Student: How does a binder grip both an exposed strand, whose backbone offers hydrogen bonds, and a neighbouring helix that mixes greasy and charged side chains? That is the problem posed by this DUF1508 domain-containing protein from unclassified Candidatus Rokubacteria.

The target sequence is: MGVGSGKPGGTEASMTLHIVEIRGRAMWWTWMIRDSAGVLLEESRTQFRSAEAAELQGRTRIAELKIPG

The starting binder, a nanobody, is: QVQLQESGGGLVQPGGSLRLSCAASGFTIRNHWMYWVRQAPEKGLEWVSTITPGEGTTYYKDSVKGRFTVSRDNAKNTLYLQMNSLKPEDAAQYYCAALITRGYIIYAYRGQGTQVTVSS

Computed backbone of the complex, before any changes:
């Protein structure tokens, strides 16, 4: 997918969503969002009972993040 | 080029209804995660609704459940948000957003927005 920015009709940002499995007495998942340079933008405040739940919330959070134009 | 263009905002009285549209080009909306987010003055962006790729499972912020409906018309490549029973707290700039995943990178796109004003 070719990606551009700064055009009328919207703005664009690229990010990576990382689903992190945490092992201890039980297994749980968290997410982290990084920018294209690998800098941490945000990480989840809660732990999730499945990777799928973490992904759903992480993707929702990406949609909420301010996209530099 | 990916483009998203929202329309349908306006001034409405409390209890009223509006339907927002988001015309998409450069990608097929059925194949991607699509969102409505909003921003009130001096606040951050707030998630409102999601429709998933394929089957189109929908999700809503609790405060809008039962009042708002997200949908899409794949033939027109257009996302909609039907807003009923509008309240003053729903007043905001509404944005359509797309998350396009290529490999492990998620490209986030957002349109310019359309203003919804609710006043008595």
């Amino acid at each position: 997918m070719g990606v551009g920015s700064g055009k009328p009709g919207g703005t664009e940002a690229s990010m990576t969503l990382h689903i992190v499995e945490i092992r201890g007495r039980a297994m749980w998942w968290t997410w982290m969002i990084r920018d294209s340079a690998g800098v941490l933008l945000e990480e989840s405040r809660t732990q999730f009972r499945s990777a799928e739940a973490a992904e759903l919330q992480g993707r929702t959070r990406i949609a909420e993040l301010k996209i530099p134009g | 080029q990916v483009q998203l263009q929202e329309s349908g905002g306006g001034l409405v009285q409390p209890g009223g209804s509006l339907r927002l549209s988001c015309a998409a080009s450069g990608f097929t909306i059925r194949n991607h995660w699509m969102y409505w987010v909003r921003q009130a003055p001096e606040k951050g962006l707030e998630w409102v609704s999601t429709i998933t790729p394929g089957e189109g499972t929908t999700y809503y912020k609790d405060s809008v459940k039962g009042r708002f409906t997200v949908s899409r018309d794949n033939a027109k490549n257009t996302l909609y948000l039907q807003m009923n029973s509008l309240k003053p707290e729903d007043a905001a700039q509404y944005y359509c957003a797309a998350l396009i995943t290529r490999g492990y990178i998620i490209y986030a796109y957002r349109g310019q927005g359309t203003q919804v004003t609710v006043s008595s």

Tutor: All structures and outcomes here are computed predictions, plausible but unverified by measurement. Numbering runs sequentially along each chain, without an antibody scheme. The binder's CDR3 loop pairs with the target strand from Thr11 to Met15, while framework and CDR side chains cover the target helix from Leu56 to Glu64.

Student: Binder Tyr107 rests against target Ser14. Does Y107F give the target a stronger partner than the starting sequence?

Tutor: No, a weaker one is predicted, with no reliable binding pose. Only a hydroxyl is removed, and the contacts don't explain why it matters.

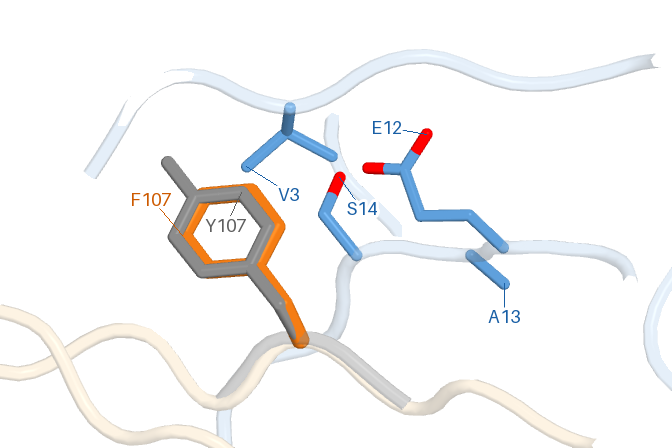
Y107F is overlaid on the parent pose near target Glu12 and Ser14, with the old side chain gray, the new one orange and target residues blue. In every panel, a dashed line is a polar contact in that particular model; some don't hold up in repeat predictions, and the text doesn't count them.

Student: Binder Tyr107 and Tyr109 touch target Ser14 and Glu12, respectively. Will the target be bound less tightly after Y107S+Y109V?

Tutor: Yes, far less tightly in the model, which finds no dependable pose. Smaller side chains probably cover the strand poorly, though neither replacement can be blamed alone.

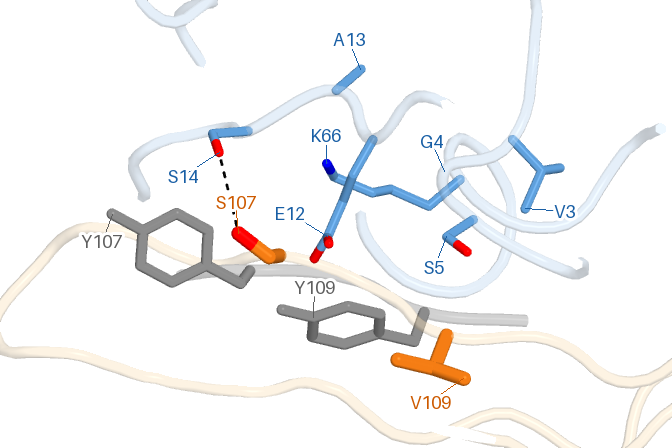
Y107S+Y109V is shown with target residues including Glu12, Ala13 and Ser14.

Student: Binder Ile106 pairs its backbone with target Met15 and nestles against target Leu17 and Ile62. Is I106T enhancing, neutral or detrimental for affinity?

Tutor: Strongly detrimental, by prediction, and the pose becomes uncertain. Threonine keeps the branched shape but probably puts a hydroxyl into the greasy seam between strand and helix.

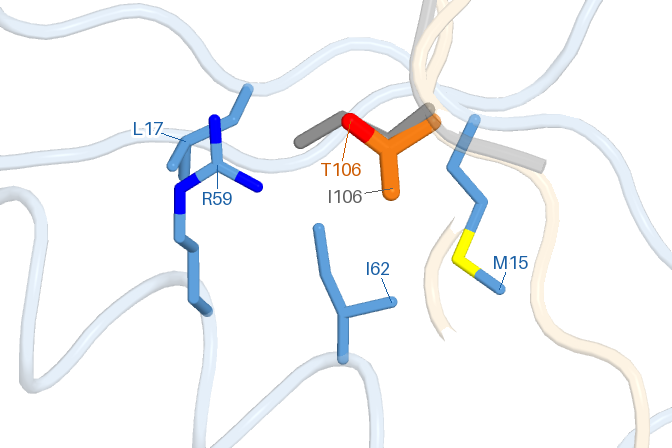
I106T is overlaid on the parent pose beside target Met15, Leu17 and Ile62.

Student: Binder Ile105 lies against target Ser14. Does I105L make this a better binder?

Tutor: No, predicted binding is about the same, so the parent sequence stays. Leucine keeps that contact, suggesting either shape serves. Binder Tyr104 gains contact with target Thr16, while hydrogen bonds to target Arg59 and Thr11 disappear.

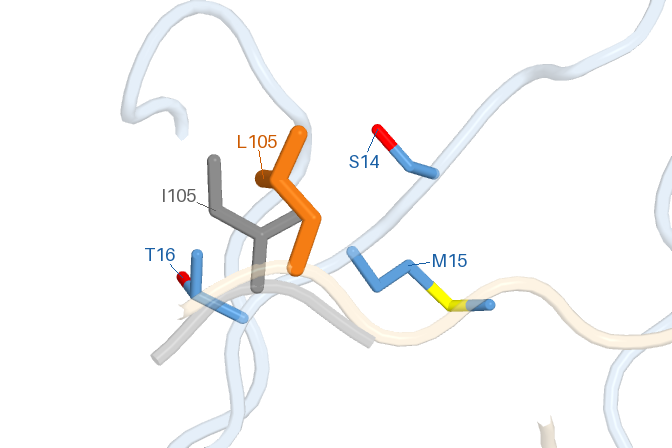
I105L is shown beside target Ser14, Met15 and Thr16.

Student: Binder Tyr104 only grazes target Met15 and Thr16, and binder Ala108 pairs backbones with target Ala13. Does Y104G+A108K give the target a stronger partner?

Tutor: Yes, a stronger one is predicted, and this design becomes the parent sequence. The pose shifts, and binder Lys108 pairs with target Glu12 and Ala13 while hydrogen bonding to the backbone of target Ile62, Ala63 and Leu65. A positive group plausibly suits the free carbonyls at the helix's end. Binder Gly104 hardly reaches the target, but credit cannot be divided between the replacements.

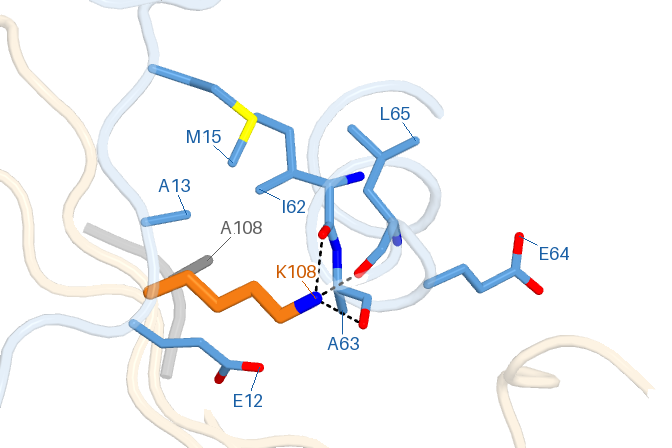
A108K is shown with target Glu12, Ala13, Ile62, Ala63 and Leu65.

Student: Binder Ile106 still bridges target Leu17 and Ile62. Will the target be held less tightly after I106L?

Tutor: Yes, less tightly, the model predicts. Leucine keeps the backbone pairing and touches target Thr16 and Leu17, but loses Ile62. Moving the branch apparently breaks the bridge to the helix.

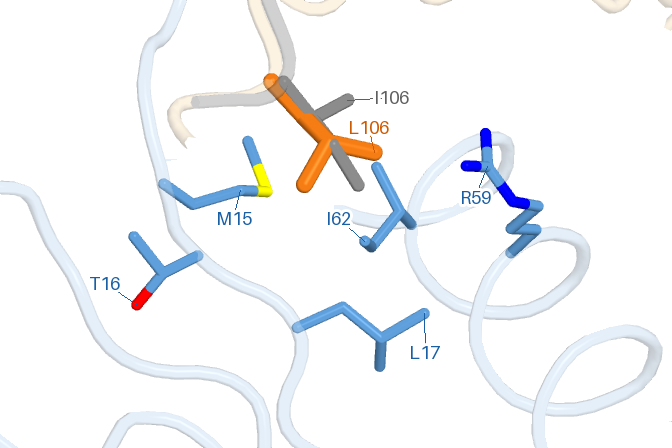
I106L is shown with target Met15, Thr16, Leu17 and Ile62.

Student: Binder Thr101 now only brushes target Arg59. How would you classify the effect of T101D on affinity?

Tutor: Enhancing, by prediction, and it is carried forward. Binder Asp101 forms a salt bridge with target Arg59, so matching the charge is the likely gain.

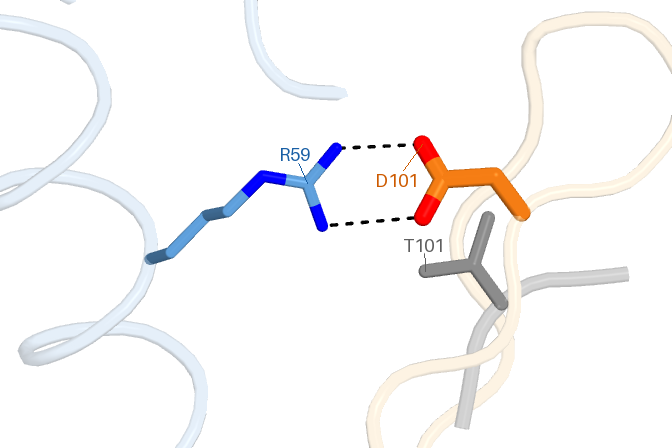
T101D is shown beside target Arg59.

Student: Binder Lys108 hydrogen bonds to the backbone of target Ile62 and Leu65. Does K108T make a better binder?

Tutor: No, a far worse one is expected, with no trustworthy pose. Threonine is uncharged and probably too short to reach the helix's end.

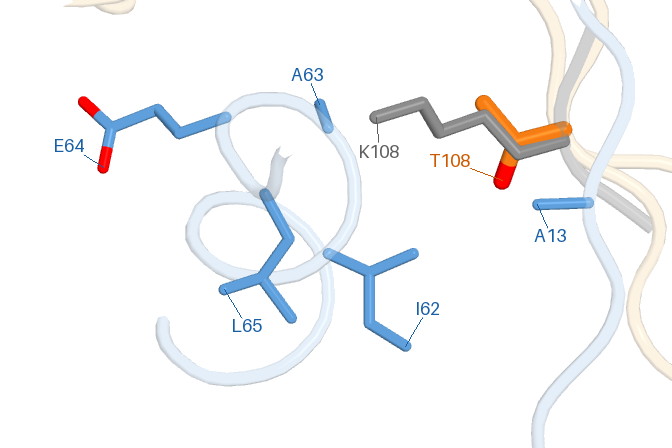
K108T is overlaid on the parent pose near target Ala13, Ile62 and Leu65.

Student: That lysine also leans on target Ile62 and Ala63. Does K108R give the target a stronger partner?

Tutor: Yes, a stronger one in the model, and it joins the parent sequence. Arginine keeps the lysine's contacts and adds target Met15, while binder Arg110 gains hydrogen bonds to the backbone of target Ala63 and Leu65. The broad, flat guanidinium group probably combines helix capping with extra packing.

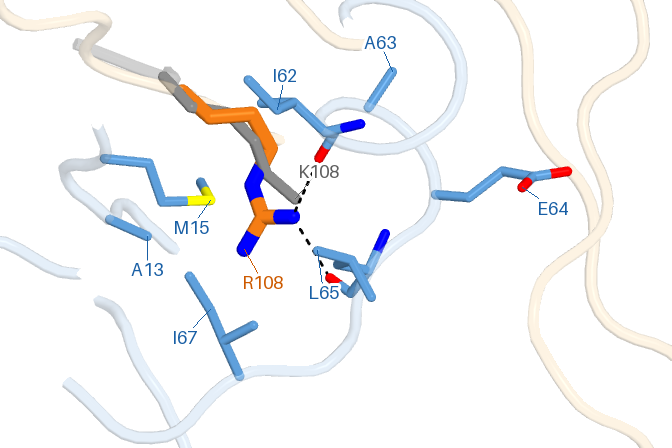
K108R is shown with target Met15, Ile62, Ala63 and Leu65.

Student: Binder Arg108 thus spans strand and helix, and binder Tyr109 touches target Glu12. Will binding be looser after R108Y+Y109D?

Tutor: Yes, far looser by prediction, with no settled pose. Losing the positive cap and placing an acid beside target Glu12 could both contribute.

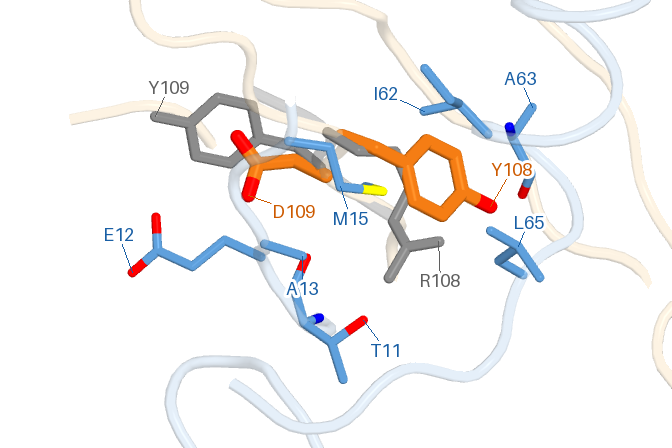
R108Y+Y109D is overlaid on the parent pose near target Glu12, Met15 and Ile62.

Student: Binder Ile106 sits against target Leu17 and Ile62. Is I106Y enhancing, neutral or detrimental?

Tutor: Detrimental to modelled affinity. Tyrosine keeps those contacts and hydrogen bonds to target Arg59, but binder Asp101 loses its salt bridge. The new bond may displace a more valuable one.

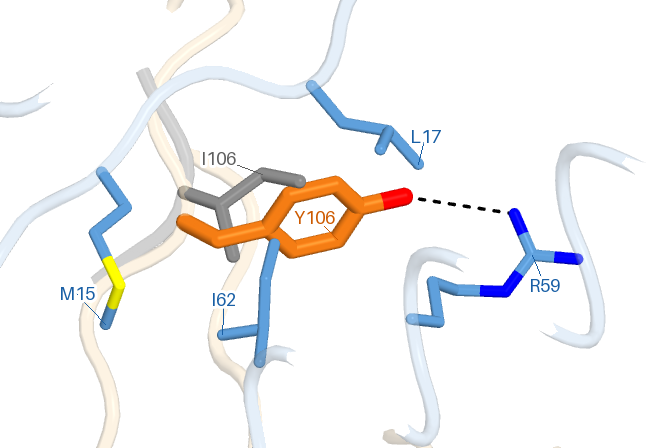
I106Y is shown with target Leu17, Arg59 and Ile62.

Student: In the parent sequence, binder Asp101 has that salt bridge to target Arg59. Does D101Y make a better binder?

Tutor: No, a far worse one is predicted. Tyrosine finds no lasting target contact, and binder Ile106 slips off target Leu17. The lost charge and disturbed packing probably add up.

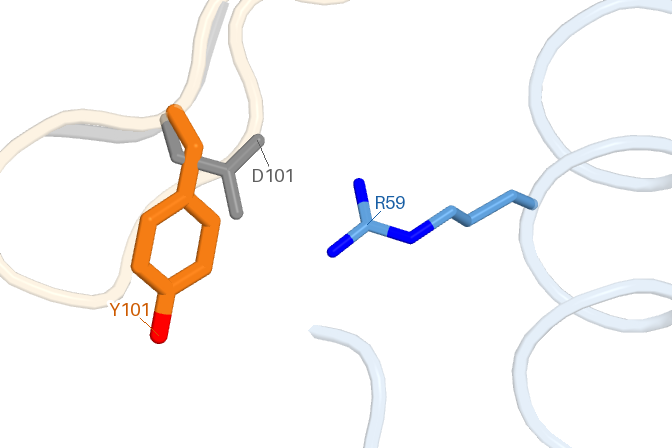
D101Y is shown beside target Arg59.

Student: Binder Ile106 contacts target Leu17 and Ile62. With Asp101 and Arg108 now in the binder, does I106L give a stronger partner?

Tutor: No, again a weaker one by prediction. Leucine retains only the backbone pairing with target Met15, and the salt bridge to target Arg59 disappears. Shape seems to matter here as well as greasiness.

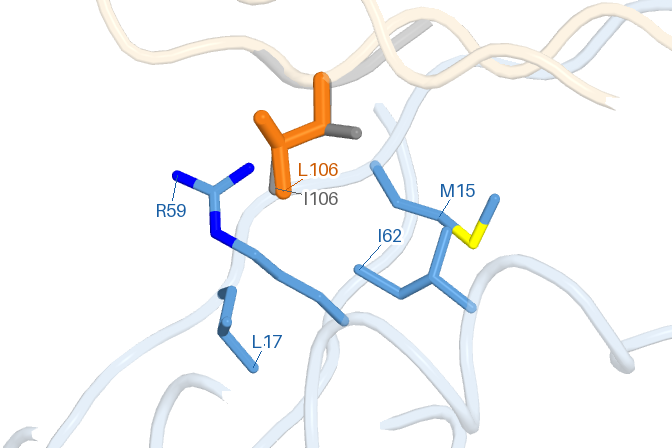
I106L is shown with target Met15, Leu17, Arg59 and Ile62.

Student: Binder Leu99 presses against target Arg59 and Ile62. Will the target be bound less tightly after L99F?

Tutor: Yes, less tightly in the model. Phenylalanine adds target Ala63, but binder Arg108 and Arg110 lose their contacts with that residue, and binder Ile106 loses target Ile62. The ring probably crowds its neighbours.

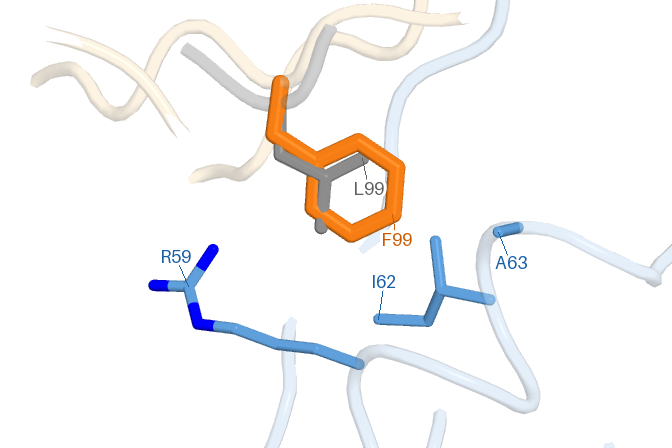
L99F is shown with target Arg59, Ile62 and Ala63.

Student: Binder Arg108 touches target Met15 and caps the helix. How would you classify R108V?

Tutor: Detrimental to predicted affinity. Valine keeps the backbone pairing with target Ala13 and touches target Ile67, but the hydrogen bonds from binder positions 108 and 110 to the helix's end vanish. That loss is the likely cause.

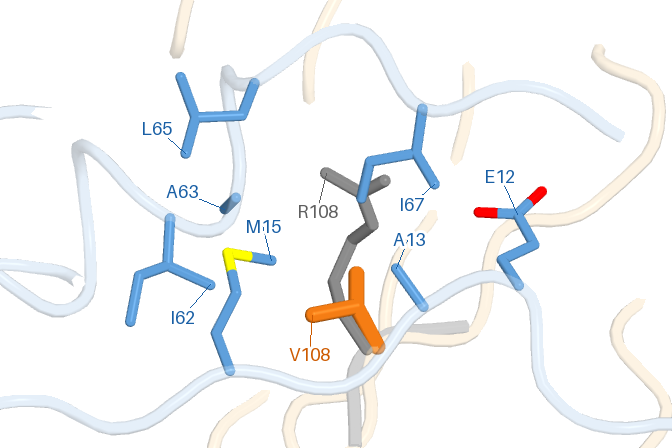
R108V is shown with target Ala13, Ile62, Leu65 and Ile67.

Student: Binder Ile106 and Arg108 both meet target Met15 and Ile62. Does I106W+R108K make a better binder?

Tutor: No, a far worse one is computed, without a reliable pose. Tryptophan may overfill the seam, but lysine already trails arginine, so both could contribute.

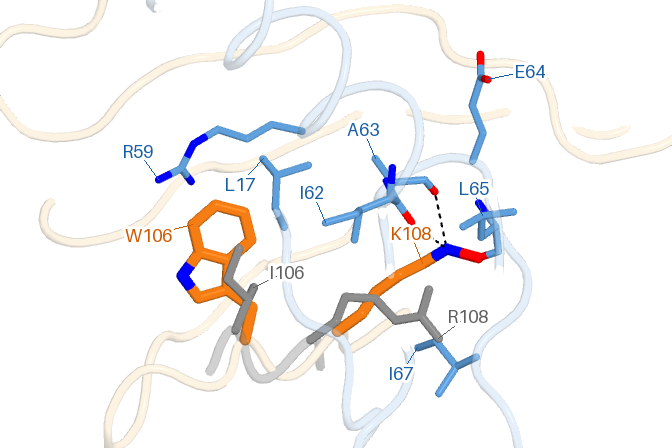
I106W+R108K is shown with target Leu17, Arg59, Ile62 and Leu65.

Student: In CDR1, binder Tyr35 lies on target Arg59 and Ala63. Does Y35I give the target a stronger partner?

Tutor: No, a far weaker one is predicted. The pose shifts, leaving isoleucine just skimming target Ile22. The ring probably helps seat the helix.

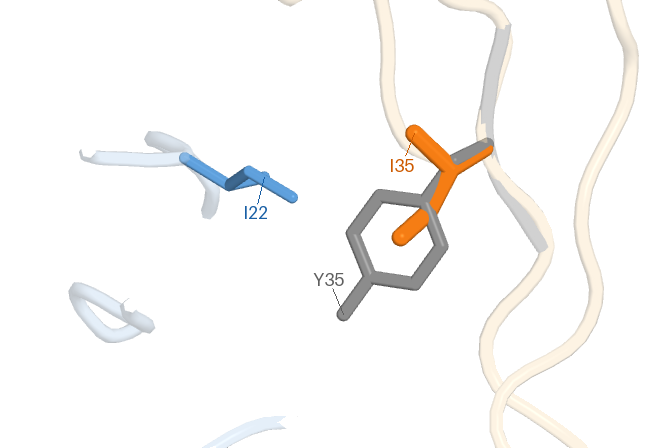
Y35I is shown near target Ile22, with the parent binder overlaid on the new pose.

Student: Starting from that same tyrosine against the helix, will binding be looser after Y35F?

Tutor: No, about equally tight in the model, and the parent sequence stays. Phenylalanine keeps target Arg59 and Ala63, although binder Ile106 loses target Leu17. The ring appears to matter more than the hydroxyl.

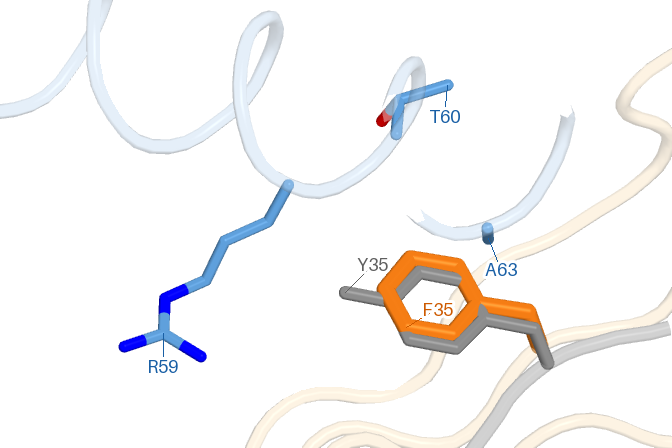
Y35F is shown with target Arg59, Thr60 and Ala63.

Student: Binder Gly104 makes only glancing contact with target Thr16. Is G104L enhancing, neutral or detrimental?

Tutor: Strongly detrimental, by prediction. Leucine holds no consistent contact, the pose shifts, and binder Ile105 and Ile106 lose target Ser14 and Leu17, respectively. Glycine may permit a loop shape that leucine resists.

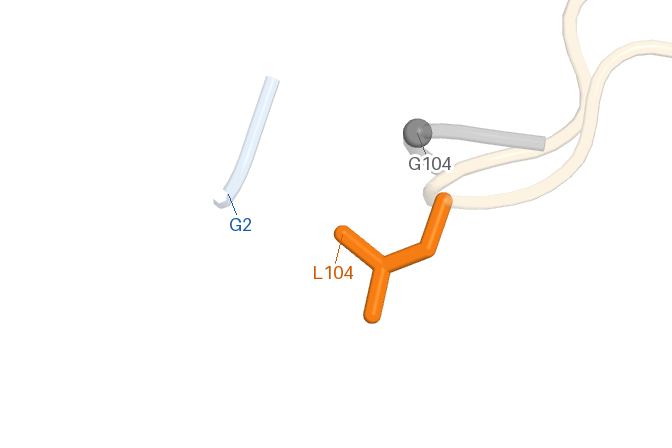
G104L is shown near target Gly2, with the parent binder overlaid on the new pose.

Student: Which design comes out best overall?

Tutor: The one carrying T101D+Y104G+A108R, which has a confidently modelled interface and is predicted to bind far better than the start.

Its sequence is: QVQLQESGGGLVQPGGSLRLSCAASGFTIRNHWMYWVRQAPEKGLEWVSTITPGEGTTYYKDSVKGRFTVSRDNAKNTLYLQMNSLKPEDAAQYYCAALIDRGGIIYRYRGQGTQVTVSS

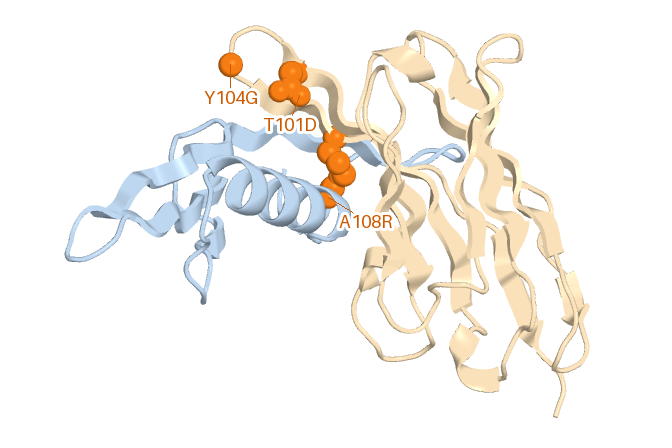
The whole final complex shows the target in pale blue and the binder in pale orange, with side chains that differ from the start as orange spheres.

Student: What does this target want from a binder?

Tutor: The predictions favor a CDR3 that pairs with the target strand while reaching across to the helix. That means isoleucine at binder position 106 to bridge target Leu17 and Ile62, a long positive side chain at binder 108, preferably arginine, to cap the helix, and aspartate at binder 101 facing target Arg59.

Around these, they favor a binder with an aromatic ring at 35, leucine at 99, glycine at 104 and tyrosine at 107. Tyrosine at 109 is less certain because it never changes alone, and 105 accepts isoleucine or leucine. They disfavor short side chains at 108, polar or reshaped ones at 106, and extra bulk at 99, 101 or 104, since even a replacement that adds a contact can cost its neighbours theirs.